A phenylalanine near the end of a helix marks this binding site, with a leucine beside it and two stretches of beta strand nearby. The target is a RapZ C-terminal domain-containing protein from Bacteroidota, possibly just one domain of it, and the binder is a nanobody of 123 residues. All structures and binding outcomes here come from computation, not from experiment.

Target sequence: MGEVFVFDCRGILNPGREEIYKTKTGKDIEVIQYLESKTKMPEFLRHVFDVVDTQVEDFLQRGFEDMMISFGCTGGQHRSVYAAERTAAHLRDKYGIEHIDVLHMEQSPHDRNRSFGGQL

Starting nanobody: QVKLEESGGGSVQAGGSLRLSCAASGHIDDRFAYGWFRQVPGKEREGVARISRGNGKAWYADSVRDRFTISQDNAKNTVYLQMNSLKLEDTAIYYCTLLGLEVGDGVRLHRVWGQGTQVTVSS

Structure prediction before any mutation:
């Protein structure tokens, strides 16, 4: 049995309205800094984590096949990418669930291969 | 493409021990966590133990704490379950699992299952 959560990020200020962020994603430090310092994204994610943690714990205990936590936004490369990466980090840190850096479907090929929050 | 093969199951008298092994083959990402589940026919599967490949931290169900030990040999892509002081209620099909987390425009928790191995504890 699969579990699905859908969170709407469209109420969070959109970095994509700023020309300097239009070619960047939620993995780029400039976008990350904007979302963390100029928007309510950190507050939003704290509440997201509270909601999903109960179901993640149930998933781990009962052995469900799949669980999906989706983040919706216009464009899909700033807010949703950031939220997904932070949620993955949260689950790894709290529950020891290792993660795969899966390509974000709405990113360019070179963005798909980059690390979250850094340059190699 | 990951395949899991359990071995080491069988019959044992109560109080005895068994060691289960699970070999993972195929395209194994180092970011998976190993786990063991068990199922008595007609009941829901239940988690028994899991171990993170990254930090080696283990978790155990209360019913098996202090009797079962999960361990891993990452060079061999193999996870083990040492089962001591076995009880009648430990009789079940034991499944090896790999748990992954995929990040895209969302987060997906995804589990791969082995075929299972029977453990039967008799008095």
């Amino acid at each position: 049995m699969g579990e699905v959560f859908v969170f709407d990020c469209r109420g969070i200020l959109n970095p994509g309205r700023e020309e300097i962020y239009k070619t960047k994603t939620g993995k780029d430090i400039e976008v990350i800094q904007y979302l963390e310092s100029k928007t309510k994204m950190p507050e939003f994610l704290r509440h997201v984590f509270d909601v999903v943690d109960t179901q993640v714990e149930d998933f781990l205990q009962r052995g469900f096949e799949d669980m999906m936590i989706s983040f919706g936004c216009t464009g899909g490369q700033h807010r949703s990418v950031y939220a997904a990466e932070r949620t993955a980090a949260h689950l790894r840190d709290k529950y020891g669930i290792e993660h795969i850096d899966v390509l974000h479907m709405e990113q360019s090929p070179h963005d798909r291969n980059r690390s979250f929050g850094g340059q190699l | 493409q990951v395949k899991l093969e359990e071995s080491g199951g069988g019959s044992v008298q109560a109080g005895g021990s068994l060691r289960l092994s699970c070999a993972a083959s195929g395209h194994i990402d180092d970011r998976f966590a190993y786990g063991w589940f068990r199922q008595v026919p007609g009941k829901e599967r239940e988690g028994v133990a899991r171990i993170s490949r990254g930090n080696g931290k283990a978790w155990y169900a209360d019913s098996v704490r202090d009797r079962f030990t999960i361990s891993q040999d990452n060079a061999k892509n193999t996870v083990y379950l040492q089962m001591n002081s076995l009880k009648l209620e430990d009789t079940a099909i034991y499944y090896c699992t790999l748990l992954g987390l995929e990040v895209g425009d969302g987060v997906r928790l995804h589990r791969v299952w082995g075929q299972g191995t029977q453990v039967t504890v008799s008095s």

Numbering runs sequentially along each chain, with no antibody scheme. In the starting model, the binder's CDR3 forms backbone hydrogen bonds with the target around M67–I69 and E98–V102, while binder L99 and L109 meet that phenylalanine, F59. CDR1, CDR2 and several framework residues add contacts around them. Each step makes substitutions in the best design so far and is compared with it.

## Step 1: G100->R

Binder G100, in CDR3, only grazes target E98. With arginine there, predicted affinity is much higher, and the substitution is carried forward.

R100 also only grazes E98. Binder R111 gains contact with target E65, while binder W113 loses its hydrogen bond to E65 and binder F32 leaves target I100. These shifts hardly explain the gain, though a positive charge near the acidic E98 may be favorable.

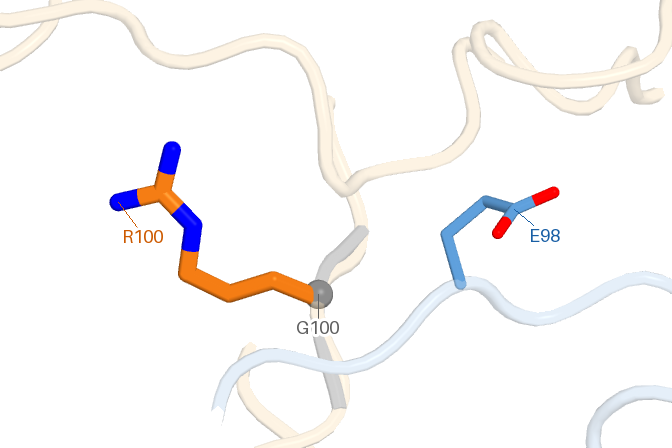
G100->R is shown near target E98, with the old side chain in gray, the new one in orange and target residues in blue. In every panel, a dashed line is a polar contact in that particular model; only those that persist from model to model count as bonds in the text.

## Step 2: R50->K + R108->L + L109->I

Binder R50, in CDR2, touches target L60 and hydrogen-bonds to the backbone of Y95. In CDR3, R108 forms a salt bridge with target D66 and touches M68, and L109 sits among target V56, F59, M67 and I97, its backbone bonded to M67. The variant is predicted to bind far more weakly and is dropped.

The model cannot place it reliably. Leucine cannot keep the salt bridge, and isoleucine's branching may fit the hydrophobic pocket poorly, but no single substitution can be blamed.

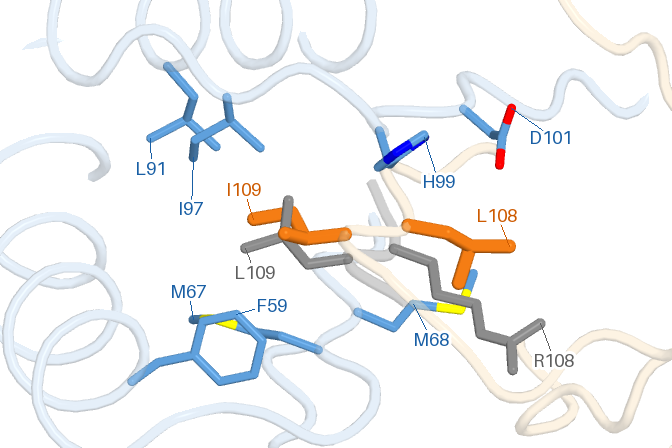
L109->I and R108->L are shown with target residues including F59, M67, M68 and I97.

## Step 3: V103->P

Binder V103, in CDR3, contacts target A84, E85, A88, H99 and D101, and makes backbone hydrogen bonds with I100 and V102. Computed binding goes down sharply with proline, so valine stays.

No dependable complex emerges. Proline has no backbone NH to donate, which probably breaks the pairing with the target.

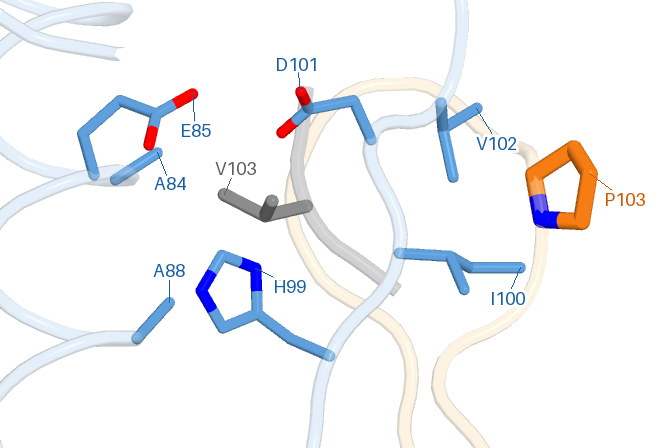
V103->P is laid onto the earlier design's pose, near target A84, A88, I100 and V102.

## Step 4: S52->Q + L109->D + H110->Y

Binder S52, in CDR2, hydrogen-bonds to target E98, and binder H110 to target D66. L109 occupies the pocket beside target F59. Together these substitutions are expected to hurt badly, and none is kept.

The binding pose is uncertain. Burying an aspartate among hydrophobic side chains is a likely cost, although both hydrogen bonds are also at risk.

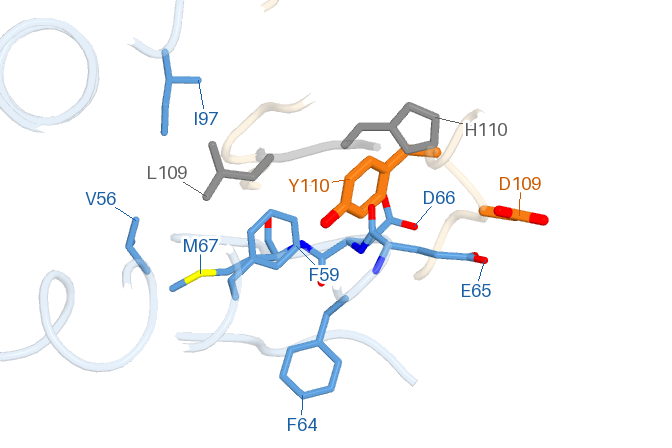
L109->D and H110->Y are laid onto the earlier design's pose, near target V56, F59, D66 and M67.

## Step 5: G106->W

Binder G106, in CDR3, lies lightly against target I69, S70, F71 and A84. Predicted affinity is about the same with tryptophan, and the best design so far stands.

W106 rests on target M68. Binder D105 picks up target S80 and binder R108 adds contact with target D66, but binder H110 loses its hydrogen bond to D66. The ring evidently finds room, and the gains and loss may cancel.

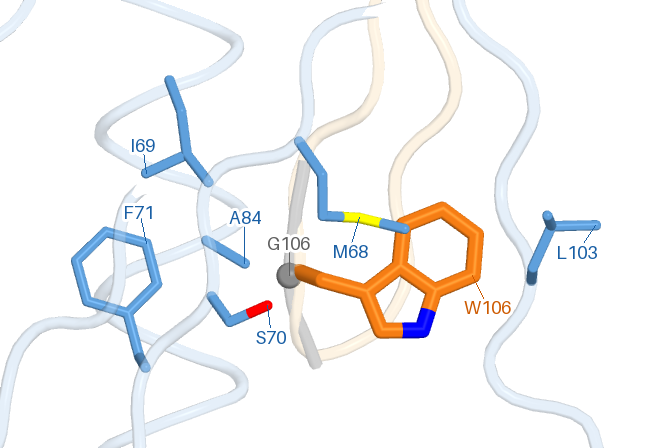
G106->W is shown with target M68, I69, S70 and F71.

## Step 6: G54->P + L109->V + R111->L

Binder G54, in CDR2, brushes target E98, and L109 fills its pocket. Binder R111, in CDR3, hydrogen-bonds to the backbone of target F59, F64 and E65 and lies along G63 and E65. Computed binding goes down a long way, and the set is discarded.

P54 touches E98. V109 keeps F59 and the backbone bond to M67 but no longer reaches V56 or I97. L111 touches F59 and G63 and keeps the backbone bond to E65, but its side chain cannot hydrogen-bond. Binder L99 also loses target F59. An underfilled pocket and the missing bonds plausibly share the cost.

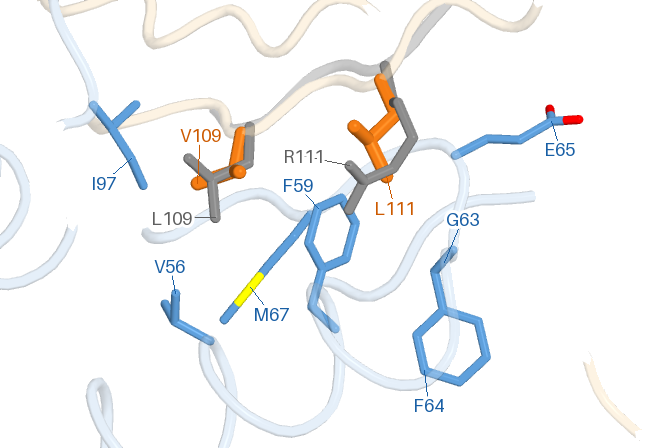
R111->L and L109->V are shown with target V56, F59, F64, E65 and M67.

## Step 7: V103->A

Binder V103 sits against the target helix at A84, E85 and A88, with its backbone paired to I100 and V102. The alanine variant is predicted to bind more tightly and becomes the best design so far.

A103 keeps the pairing and the contact with target H99 but lets go of the helix. Binder V107 now touches target I69 and binder G54 hydrogen-bonds to target E98, while the bonds from binder L101 to E98 and binder H110 to target D66 disappear. A smaller side chain may let the loop settle while preserving the NH that proline lacks.

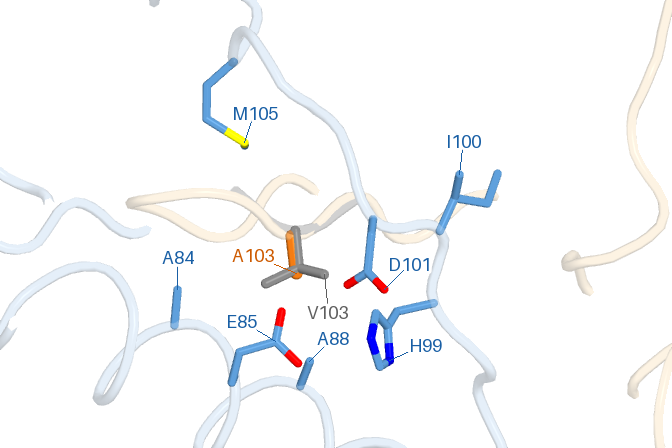
V103->A is shown with target A84, E85, A88 and H99.

## Step 8: F32->Y

Binder F32, in CDR1, has no lasting contact with the target at this point. Adding a hydroxyl is expected to hurt considerably, and phenylalanine is retained.

Y32 makes no lasting contact either. Binder G54 loses its bond to target E98, and binder L109 gains contact with target M67. The contacts do not account for so large a drop.

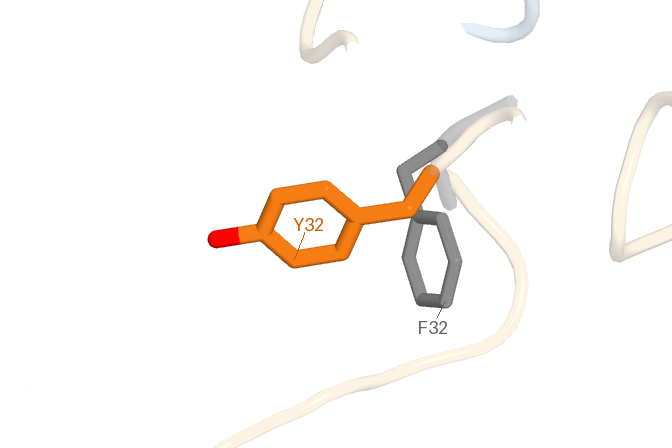
F32->Y is shown with no target residue close enough to be drawn.

## Step 9: L99->Y

Binder L99, at the base of CDR3, rests against target F59 and I97. With tyrosine, predicted affinity is far lower, and the design keeps its leucine.

The model settles on no trustworthy pose. The larger ring may be hard to accommodate in this particular version of the loop.

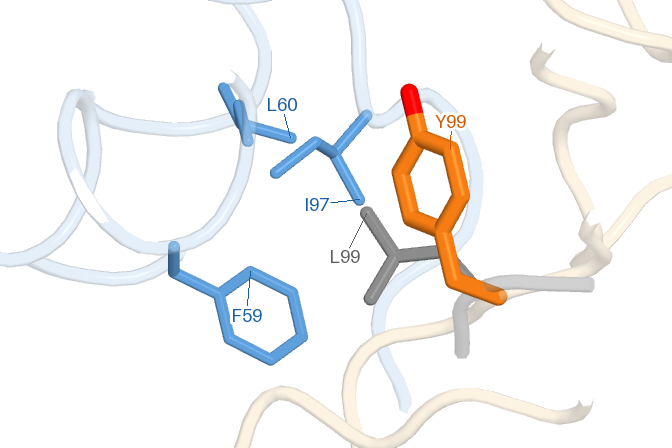
L99->Y is shown with target F59, L60 and I97.

## Step 10: L101->V

Binder L101, in CDR3, reaches target A88, L91, I97 and H99, and its backbone bonds to I100. Computed binding is essentially unchanged by valine, which is not adopted.

V101 keeps I97, H99 and the backbone bond but falls short of A88 and L91. Binder E102 gains target I100 and binder L109 gains target M67, while binder V107 loses target I69. The extra reach of leucine seems dispensable.

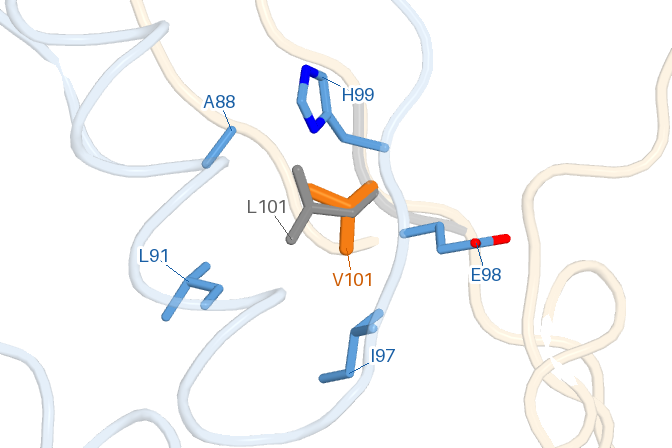
L101->V is shown with target A88, L91, I97 and H99.

## Step 11: R50->I + G104->F + G106->Q

Binder R50 contacts target L60 and the backbone of Y95. Binder G104 skims target S80, V81, A84, V102 and M105, and binder G106 skims M68, I69, F71, A84 and M105. This combination is predicted to bind much more weakly and is set aside.

Its placement is unreliable. Replacing both glycines could crowd or distort the tip of CDR3, and isoleucine cannot make the arginine's hydrogen bond, but these effects are not separable.

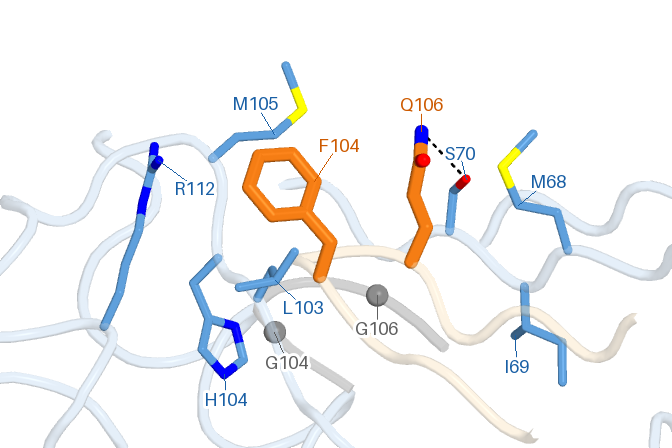
G104->F and G106->Q are shown with target residues including M68, I69, H104 and M105.

## Step 12: K57->N + D105->A + R108->W

Binder K57, in CDR2, makes no consistent target contact, and binder D105 lightly touches the target around F71, S80 and V81. Binder R108 pairs its charge with target D66 and touches M68 and E106. Predicted affinity is much lower, so all three are left behind.

No convincing complex is modelled. Losing the salt bridge may matter, as in step 2, but again other substitutions come with it.

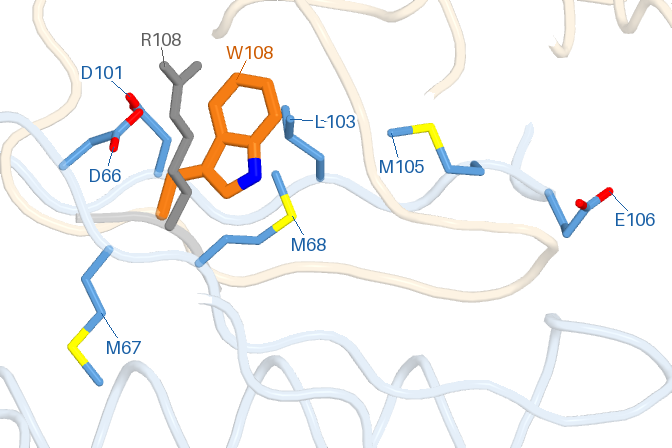
R108->W is shown with target D66, M68 and E106.

## Step 13: R100->Y

Binder R100 now has just a glancing contact with target I100. Tyrosine is expected to hurt, and arginine remains.

Y100 lies against target I100, and binder L101 regains its backbone bond to target E98, so the contacts alone do not explain the loss. Arginine outperforms both glycine and tyrosine, which suggests that its charge counts for more than bulk.

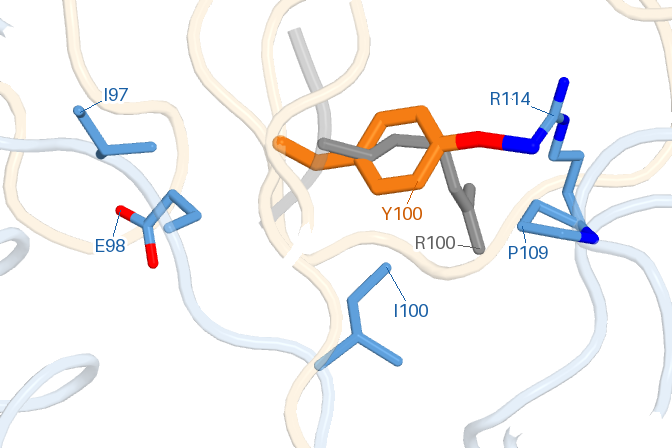
R100->Y is shown with target I97, E98 and I100.

## Step 14: D29->E + R50->E + V107->I

Binder D29, in CDR1, touches target I100, and R50 still meets target L60 and Y95. Binder V107, in CDR3, bonds to the backbone of target I69 and nestles against I69, A84 and T87. Computed binding goes down steeply, and the variant is abandoned.

The model gives no credible pose. Reversing the charge at position 50 or overfilling the space around V107 could each contribute.

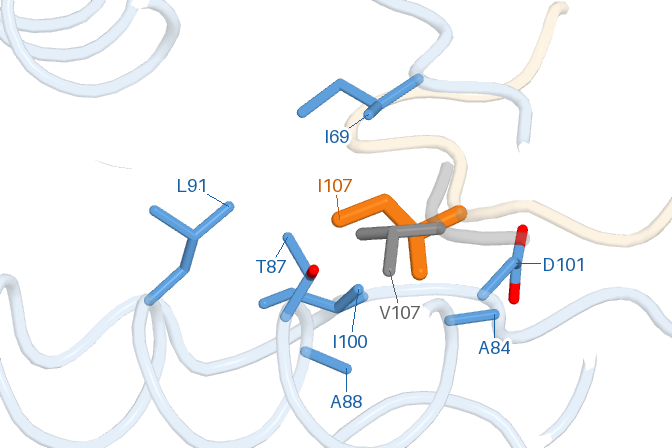
V107->I is shown with target I69, A84, T87 and A88.

## Step 15: G106->V

Binder G106 remains in loose contact with target M68, I69, F71, A84 and M105. The valine variant is predicted to bind far more weakly and is not kept.

It cannot be positioned with confidence. Since tryptophan is tolerated in step 5, size alone is an unlikely cause. Valine branches next to the backbone, which may not suit the loop's shape here.

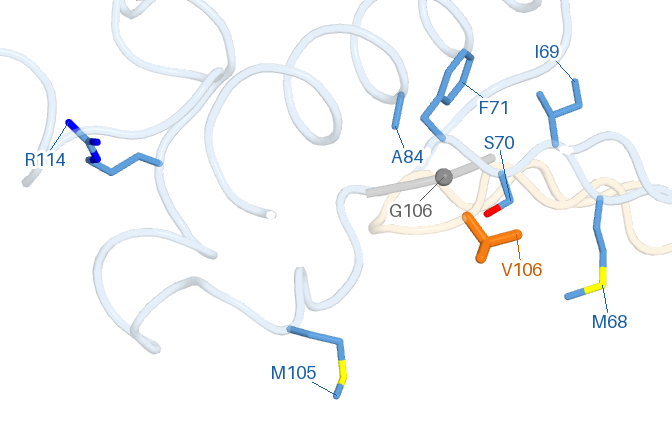
G106->V is shown with target M68, I69, F71 and A84.

## Step 16: N55->K

Binder N55, in CDR2, only brushes target G96 and E98. Lysine is expected to hurt a great deal, so asparagine stays.

No reliable pose is found, and such slight contacts offer little explanation. Asparagine may support a turn in CDR2 that lysine holds less well.

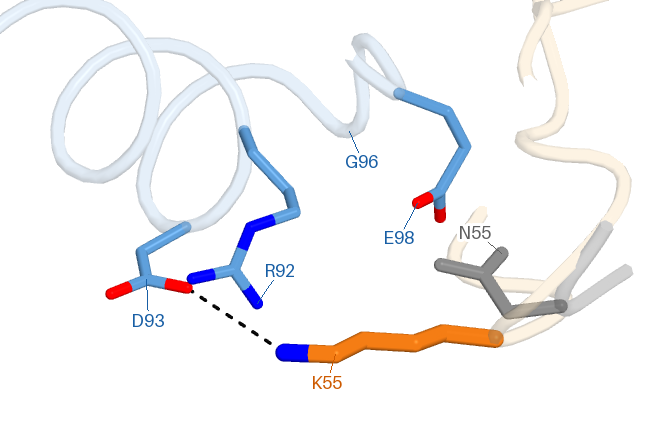
N55->K is shown with target R92, D93, G96 and E98.

## Step 17: R31->K + L99->Y + G106->W

Binder R31, in CDR1, touches target H99 and I100. Binder L99 rests on target F59 and I97, and G106 grazes the target around M68 and I69. Predicted affinity is higher, and all three substitutions are carried forward.

K31 adds target E98, Y99 trades I97 for L60 while keeping F59, and W106 lies across M68 and V102. Binder R100 and E102 gain target I100, and binder L101 recovers its backbone bond to E98. Binder G54, L101 and R108 lose target E98, I97 and M68 respectively.

The aromatic rings may cover hydrophobic surface better, but none of the three earns separate credit. Tyrosine alone is strongly unfavorable in step 9, so its effect appears to depend on the accompanying substitutions.

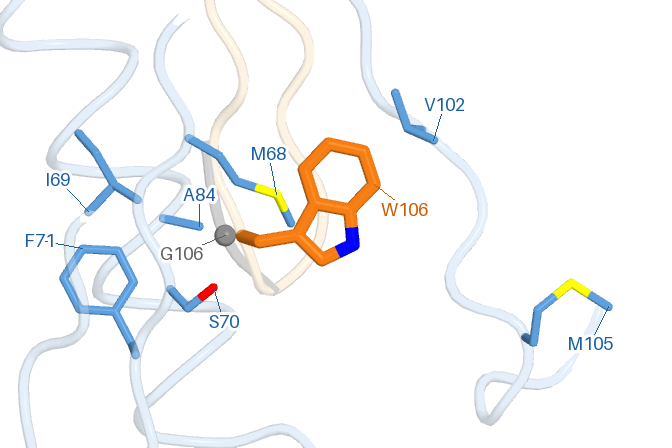
G106->W is shown with target residues including M68, I69 and V102.

## Step 18: F32->Y

Binder F32 still sits clear of the target. This time computed binding holds about level, and the substitution is not adopted.

Y32 stays clear as well. The contrast with step 8 suggests an indirect effect that depends on the rest of the binder, or noise in the prediction.

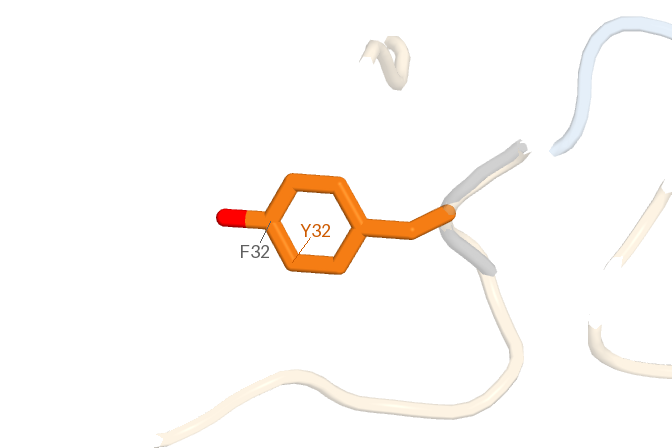
F32->Y is shown with no target residue near enough to be drawn.

## The resulting design

The best design overall carries R31->K + L99->Y + G100->R + V103->A + G106->W. It is predicted to bind far more tightly than the starting nanobody, with a confidently modelled interface.

Final sequence: QVKLEESGGGSVQAGGSLRLSCAASGHIDDKFAYGWFRQVPGKEREGVARISRGNGKAWYADSVRDRFTISQDNAKNTVYLQMNSLKLEDTAIYYCTLYRLEAGDWVRLHRVWGQGTQVTVSS

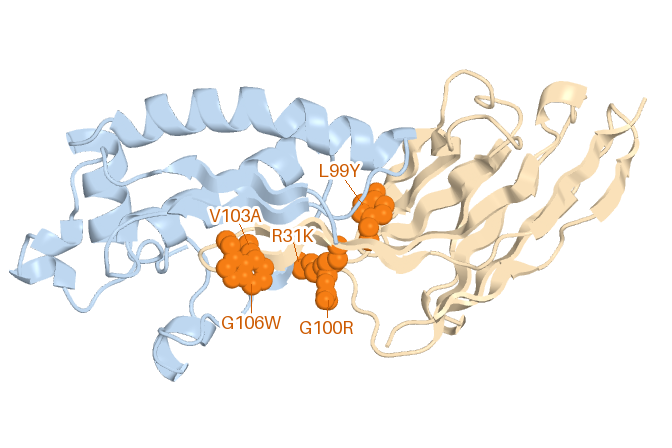
The whole final complex is shown with the target in pale blue, the binder in pale orange and the side chains that differ from the start as orange spheres.

## What this target wants

The predictions favor a CDR3 that pairs its backbone with the target on both sides: binder L101 and A103 with target E98, I100 and V102, and binder V107 and L109 with target I69 and M67. Position 103 does best with a small side chain and an intact NH, position 101 accepts leucine or valine, and position 100 prefers arginine to glycine or tyrosine.

Hydrophobic side chains cover target F59 and its surroundings, with leucine at binder 109 and, in the right company, tyrosine at 99. Tryptophan at 106 can lie over target M68 and V102. Around this core, binder R108 and H110 engage target D66, R111 bonds to the backbone of target F59, R50 touches target L60, and framework E44 forms a salt bridge with target R62.

The predictions argue against proline at 103, valine at 106, lysine at 55 and tyrosine at 99 on its own. Every variant that replaces binder R50, R108, L109 or R111 has much lower predicted affinity. Those residues are only ever changed in combinations, so keeping them is a sensible precaution rather than a demonstrated requirement.